Scientist: The starting design is a 94-residue minibinder with this sequence: MSLREELLKELEKYVSPEDARKMLDAFEDIVEEFLESFRDAYGELNGDNFSAFVELADLLLKRLIAIVSKYAGPENEEVIVDILIEYFVKYINQ

Its target is an intestinal-like fatty acid-binding protein from Comatulida: MATVDLNGVWKLDRDENFDEFLSKMGVNWMKRKIINGFAKNITVTIKQSGDDFVISTKTPRDTNETKFKIGEPFKGANKMTGNSFEMKPRIEDGKLIVEPVSGTDNPTVTREIINDELVQTMNKDGVVCKRIFKRGEAQ

Predicted complex (target, then binder):
Amino acid sequence: MATVDLNGVWKLDRDENFDEFLSKMGVNWMKRKIINGFAKNITVTIKQSGDDFVISTKTPRDTNETKFKIGEPFKGANKMTGNSFEMKPRIEDGKLIVEPVSGTDNPTVTREIINDELVQTMNKDGVVCKRIFKRGEAQ
Amino acid sequence: MSLREELLKELEKYVSPEDARKMLDAFEDIVEEFLESFRDAYGELNGDNFSAFVELADLLLKRLIAIVSKYAGPENEEVIVDILIEYFVKYINQ
Repeated sequence: MATVDLNGVWKLDRDENFDEFLSKMGVNWMKRKIINGFAKNITVTIKQSGDDFVISTKTPRDTNETKFKIGEPFKGANKMTGNSFEMKPRIEDGKLIVEPVSGTDNPTVTREIINDELVQTMNKDGVVCKRIFKRGEAQ
Repeated sequence: MSLREELLKELEKYVSPEDARKMLDAFEDIVEEFLESFRDAYGELNGDNFSAFVELADLLLKRLIAIVSKYAGPENEEVIVDILIEYFVKYINQ
């Protein structure tokens, strides 16, 4: 299959190896407590139209949105630090793969459907974690 | 009881009421400074710039340690920072 269909509303159900992933990336326990405090009750909406993707993340208090087109790098910046990033999306073997462009210090993020669940895999230098979402209702 | 009142009572376990209030005031300034950035970063946790969220957490932690170091001895620094982290998450999510 040359295409992927990630369309839907997805609610975070569980993760695998997330705290260990952070630890192996050198994130100390206090920073992990901060990060884990925000890594819950997440709903992700993926809207896919051809090669165009809109990924919206909704929490109890807010909604954030990322847009990209397969094959085209997209950029952003951390307003507090001034650090910028650039990522490039591609589709391969039924997976949406978003990789850092040279100079960007991010994990590679892979999204795929396994057993009707959205499986988001993050890989940084061979250290891997997964965040697994179940199909939810639009909210 | 408000989150401010709860936090004040927790801090008073370790420092004087006057220092607890000063620490809490500085903490609330930090919450206001970081509020929008952390809310924006929710998308990054499930999106494609995960390192930006780690950078924000690092910056926040450094700021919290600096506040605590002004008012508390080194023996209580870690426990107070841990309390402030807990309440930061509560403040952002209220």

How does the binder sit?

Colleague: All structures and outcomes here are model predictions, plausible but untested by experiment. The binder's loop after helix 2 reaches toward the target's strands, near R111 and R131. On helix 3, binder F50 nestles among target F18, F21, L22, P107 and M122. Helices 3 and 4 cover the target's helical stretch from M30 to F38, while helix 2 rests against target M80.

Scientist: What happens in a candidate with F34V, S37H, F50N and D58N?

Colleague: It ranks far worse than the start, which remains the template, our best design so far. On helix 3, N50 only grazes the hydrophobic cluster that phenylalanine filled, and N58 trades a salt bridge with target K31 for a hydrogen bond. Both helix 2 mutations give up target M80. A polar amide among greasy side chains is a likely cost, though the four effects can't be separated.

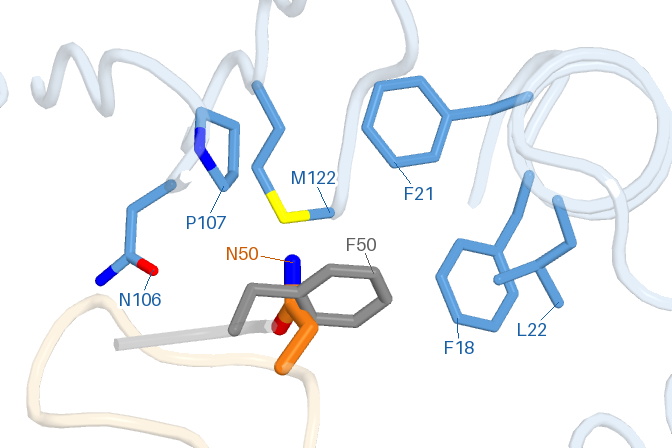
F50N beside target F18, F21, L22 and M122, with the old side chain gray, the new one orange and target residues blue. Throughout, dashed lines are the polar contacts of just the one model drawn; the discussion ignores those that don't recur across predictions.

Scientist: And S51P alone?

Colleague: That is a large predicted loss. Near the start of helix 3, serine hydrogen-bonds to target D105 and N106, using both side chain and backbone. Proline has neither a hydroxyl nor a backbone NH, which probably undoes this anchor. The binder adopts a different pose, with P51 against target M80.

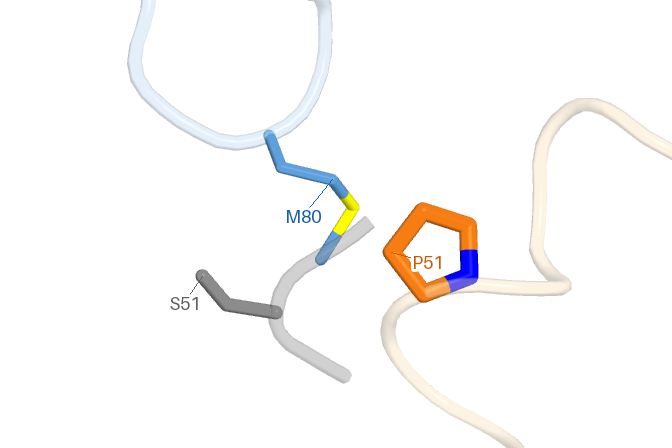
S51P near target M80, with the old binder laid onto the new pose.

Scientist: What about N46D, in the loop?

Colleague: It is predicted to be neutral, so the template stays. Asparagine packs against target I42 and V44 and hydrogen-bonds to R111 and R131. Aspartate instead forms salt bridges with both arginines and a hydrogen bond to target Q120. The charges match, but the lost packing and the cost of burying a carboxylate may cancel the benefit.

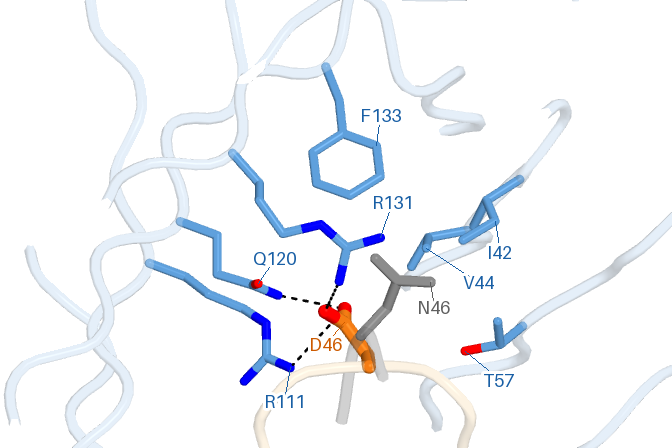
N46D with target I42, V44, R111, Q120 and R131.

Scientist: Suppose N46D comes with A41D, Y42A and D48T.

Colleague: That candidate ranks better and becomes the template. Where alanine had no stable contact, D41 hydrogen-bonds to target N64 and N78. A42 gives up tyrosine's packing on target F38 and T59. D46 now touches target I55 and hydrogen-bonds to T66. T48 loses aspartate's salt bridge with target R111 but packs on F74 and F85, an aromatic setting that may suit its methyl group. Since N46D alone changes little, the gain appears to need at least one of the others.

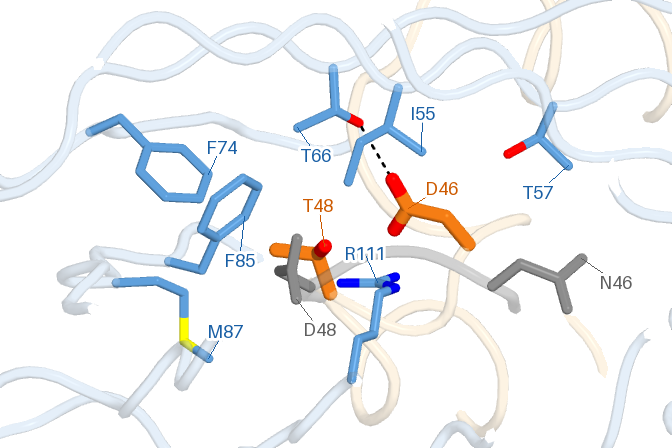
D48T and N46D among target I55, T66, F74, F85 and R111.

Scientist: How does I92Q fare on helix 4?

Colleague: The predicted effect is negative. Glutamine still touches target F38, as isoleucine does, and adds a hydrogen bond to the backbone of target G37. Elsewhere, binder R39 loses its salt bridge with target D62. My inference is that the new bond doesn't repay replacing a hydrophobic partner for that ring.

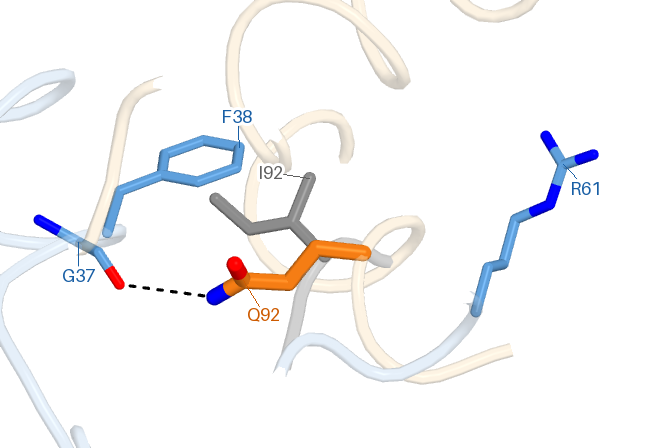
I92Q beside target G37, F38 and R61.

Scientist: And F53M, on helix 3?

Colleague: This is a predicted gain, and it is carried forward into the template. Both side chains pack on target I35 and F38, so the local contacts don't explain it. Flexible methionine may let the neighboring loop settle: binder D41 gains a hydrogen bond to target K79's backbone, and binder D46 gains one to target Q120, although binder G43 loses one to target N64.

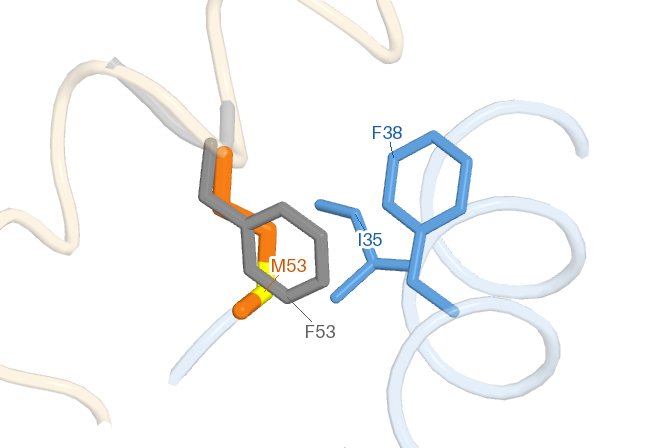
F53M against target I35 and F38.

Scientist: What does L45A do?

Colleague: The candidate is expected to be a weaker binder. This loop leucine packs on target F38 and makes a backbone hydrogen bond to target R131, whereas alanine just touches target T57. Binder F50 and M53 also lose contact with target F18 and F38, respectively. Leucine's reach may help hold this whole hydrophobic group in place.

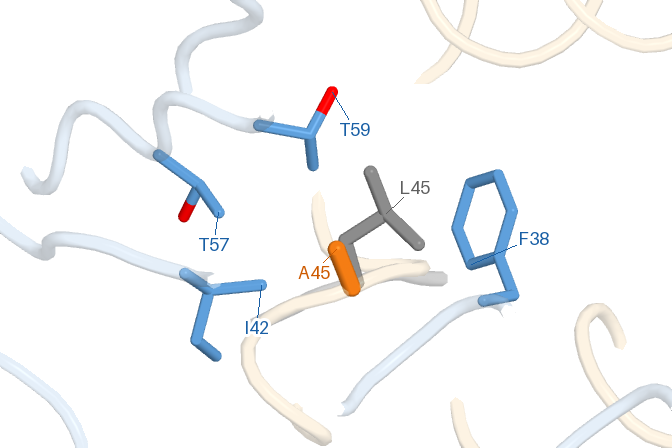
L45A with target F38, I42, T57 and T59.

Scientist: Take N49I, S51N, D58W and N93T together.

Colleague: They rank far worse, and the model cannot place the binder reliably, so there are no new contacts to interpret. In the template, binder N49 and S51 hydrogen-bond to target N83 and N106, binder D58 pairs with target K31, and binder N93 bonds to target G37 and N41. Disturbing these polar anchors all at once may be too much.

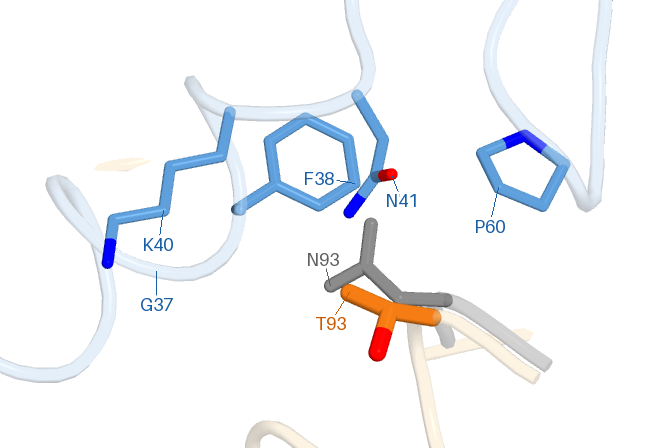
N93T with target G37, F38, K40, N41 and P60.

Scientist: What about A42K, L45V, L60W and I85F?

Colleague: The predicted effect is strongly negative. In the loop, K42 is as loosely engaged as alanine, while the shorter V45 hardly reaches target F38 and loses the bond to R131. On helices 3 and 4, W60 still meets target I34, and F85 still meets target M30, K33 and I34, so their bulk finds no new partners. The change at 45 echoes L45A, but may not be the sole cause.

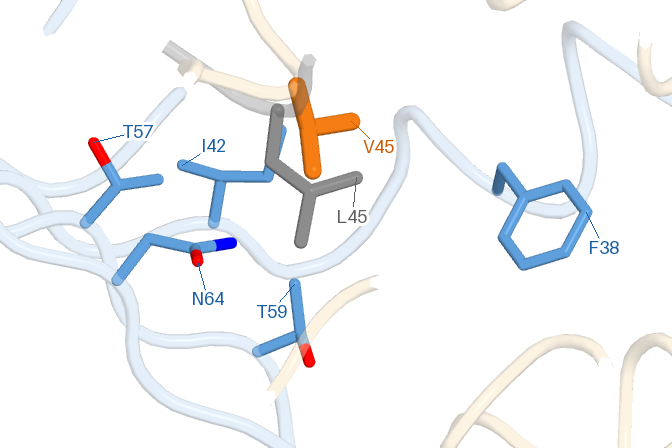
L45V near target F38, I42, T57 and T59.

Scientist: And L35K, L61Y, I85L and I92Y?

Colleague: Together they are predicted to be highly deleterious. On helix 2, K35 loses leucine's contact with target R61, plausibly through charge repulsion, and binder E32's salt bridge to that arginine disappears too. Y61 keeps target M30 but loses K31. L85 and Y92 retain their partners, though touching the same residues needn't mean fitting equally well.

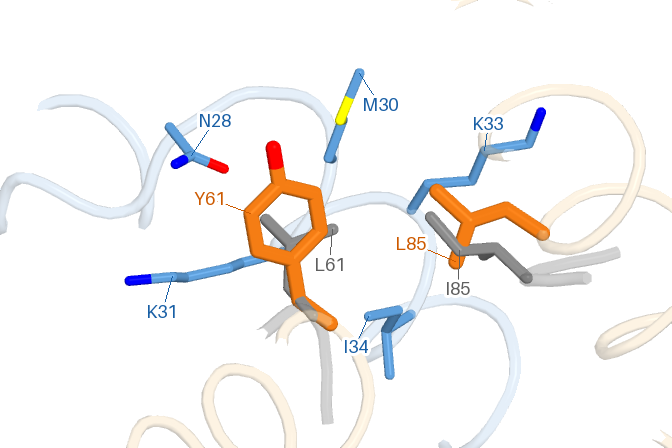
I85L and L61Y beside target M30, K31, K33 and I34.

Scientist: How does the loop respond to D41E, A42P, L45I and N49D?

Colleague: With a large predicted loss. E41 only brushes target N64 and K79, where aspartate made hydrogen bonds. D49 loses asparagine's bonds to target N83 and N106, and neither P42 nor I45 holds a lasting contact. Although three mutations look conservative, this loop seems sensitive to side-chain length, branching and hydrogen-bond donors.

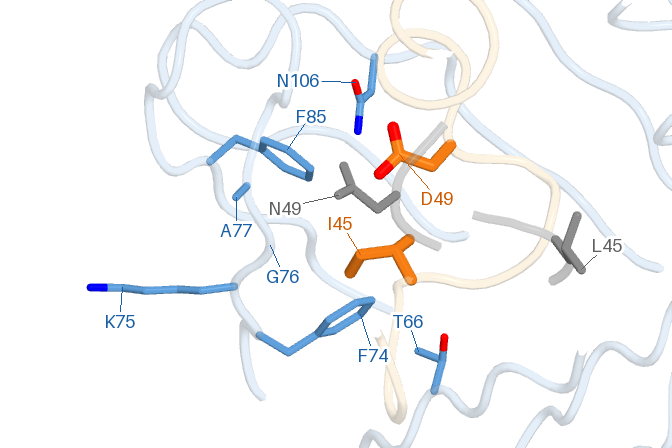
L45I and N49D near target F74, F85 and N106, with the old binder laid onto the new pose.

Scientist: What comes of E33K, F34D, R39Y and V54T?

Colleague: That candidate is expected to bind much more weakly. On helix 2, K33 and D34 both leave target M80. Y39 packs on target F38, R61 and D62 but cannot reproduce arginine's salt bridge with D62. On helix 3, the more polar T54 scarcely meets valine's partner, target V27. Both packing and charge pairing suffer, and no single mutation can be blamed.

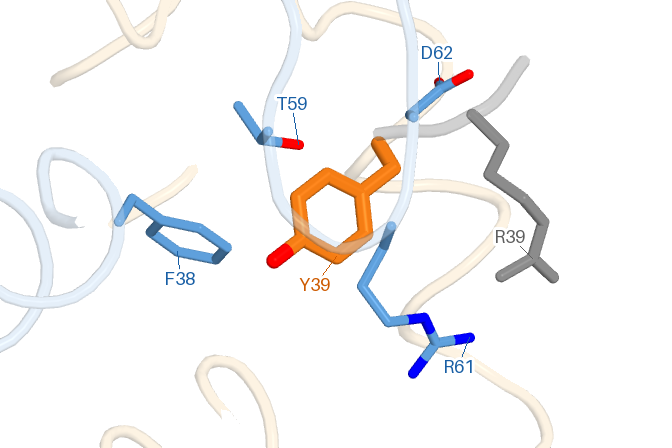
R39Y with target F38, R61 and D62, with the old binder laid onto the new pose.

Scientist: And E33D, L35F, F38V and Q94H?

Colleague: The predicted effect is neutral, and the template is unchanged. D33 keeps target M80, and F35 keeps target R61. Binder V38 loses the packing on target F38 but preserves the backbone hydrogen bond to N64, while H94 stays marginal at the chain's end. This part of helix 2 seems to tolerate changes in size when chemical character is kept.

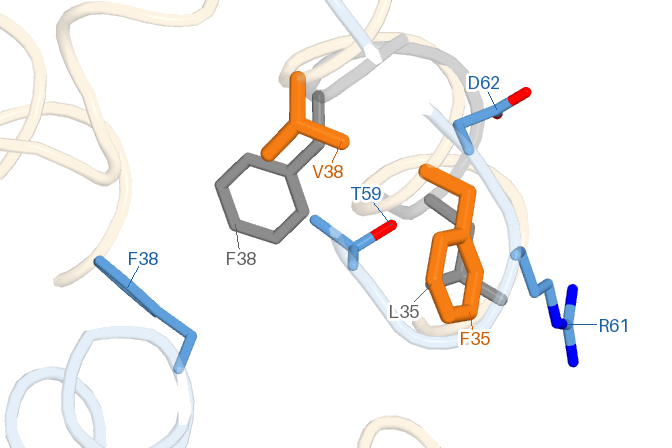
F38V and L35F beside target F38, T59, R61 and D62.

Scientist: What about D40G, at the end of helix 2?

Colleague: It ranks worse. Aspartate has no persistent target contact, and glycine only skims target N64, so the cause is probably indirect. Glycine's flexibility may unsettle the entry to the loop: binder D41 and E44 both lose contacts with target N78.

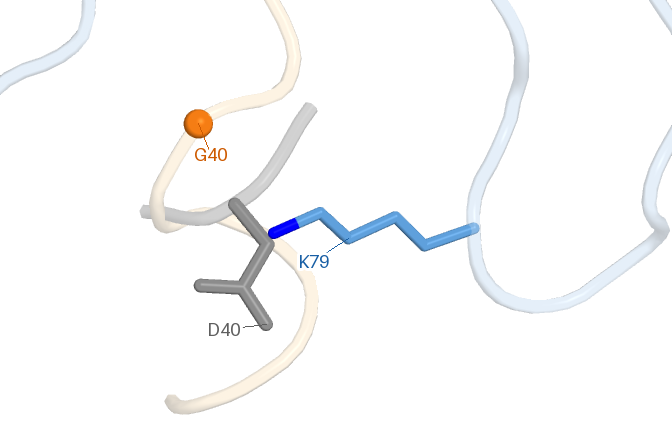
D40G near target K79.

Scientist: How do F34W, E55R, F88M and V89L compare?

Colleague: They rank about level with the template, which stays. W34 moves from target M80 to I34 and F38. R55 loses glutamate's hydrogen bonds to target T81 and N83 but still packs against them. On helix 4, M88 shifts from target F38 to I34, and L89 adds target K33 to its contact with G37. Hydrophobic replacements appear to find alternative packing here, though gains could be masking losses.

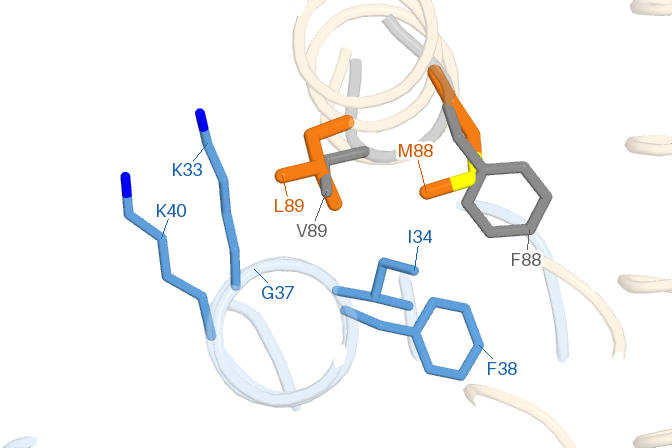
V89L and F88M along target K33, I34, G37 and F38.

Scientist: And R39H, G47R, A57G and N93A?

Colleague: That is a large predicted loss, with a shifted pose. H39 loses the salt bridge to target D62, which loop residue R47 takes over while packing on target T57 and T59. The original glycine lies near target V109, Q120, M122 and R131, where arginine may simply not fit. G57 loses most of alanine's packing on target K31, I34 and I35, and A93 drops asparagine's hydrogen bonds. The replacement salt bridge evidently doesn't compensate.

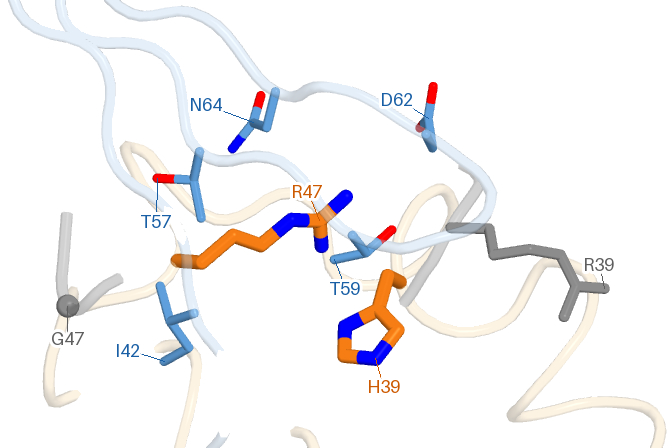
G47R and R39H near target T57, T59 and D62, with the old binder laid onto the new pose.

Scientist: Which design is best overall?

Colleague: The template carrying A41D, Y42A, N46D, D48T and F53M. It ranks far better than the start, and its predicted interface is confident. Its sequence is: MSLREELLKELEKYVSPEDARKMLDAFEDIVEEFLESFRDDAGELDGTNFSAMVELADLLLKRLIAIVSKYAGPENEEVIVDILIEYFVKYINQ

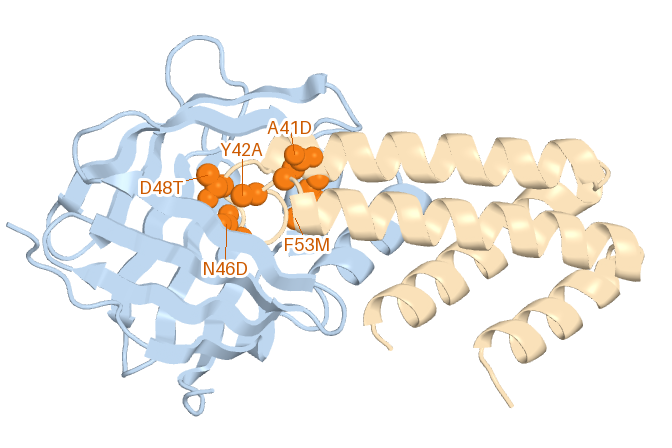
The final complex, with the target pale blue, the binder pale orange and side chains that differ from the start as orange spheres.

Scientist: So what does this target want from a binder?

Colleague: The predictions favor well-fitted hydrophobic packing alongside short polar anchors. Single mutations support leucine at binder position 45, methionine at 53 and isoleucine at 92, all around target F38, plus serine at 51 by target N106 and aspartate rather than glycine at 40.

Evidence from combined mutations is less specific, but favors binder F50 in the target's hydrophobic cluster, D41 and N49 for hydrogen bonds, T48 beside target F74, and small residues at 42 and 47. It also supports keeping binder R39 and D58 opposite target D62 and K31, and compact nonpolar side chains along the target's M30 to I35 stretch.

Binder positions 33, 34, 35, 38, 88 and 89 seem to allow some chemically similar swaps. The predictions argue against proline at 51, shortening L45, putting polar groups into hydrophobic contacts, and assuming that an extra salt bridge or hydrogen bond will improve the design.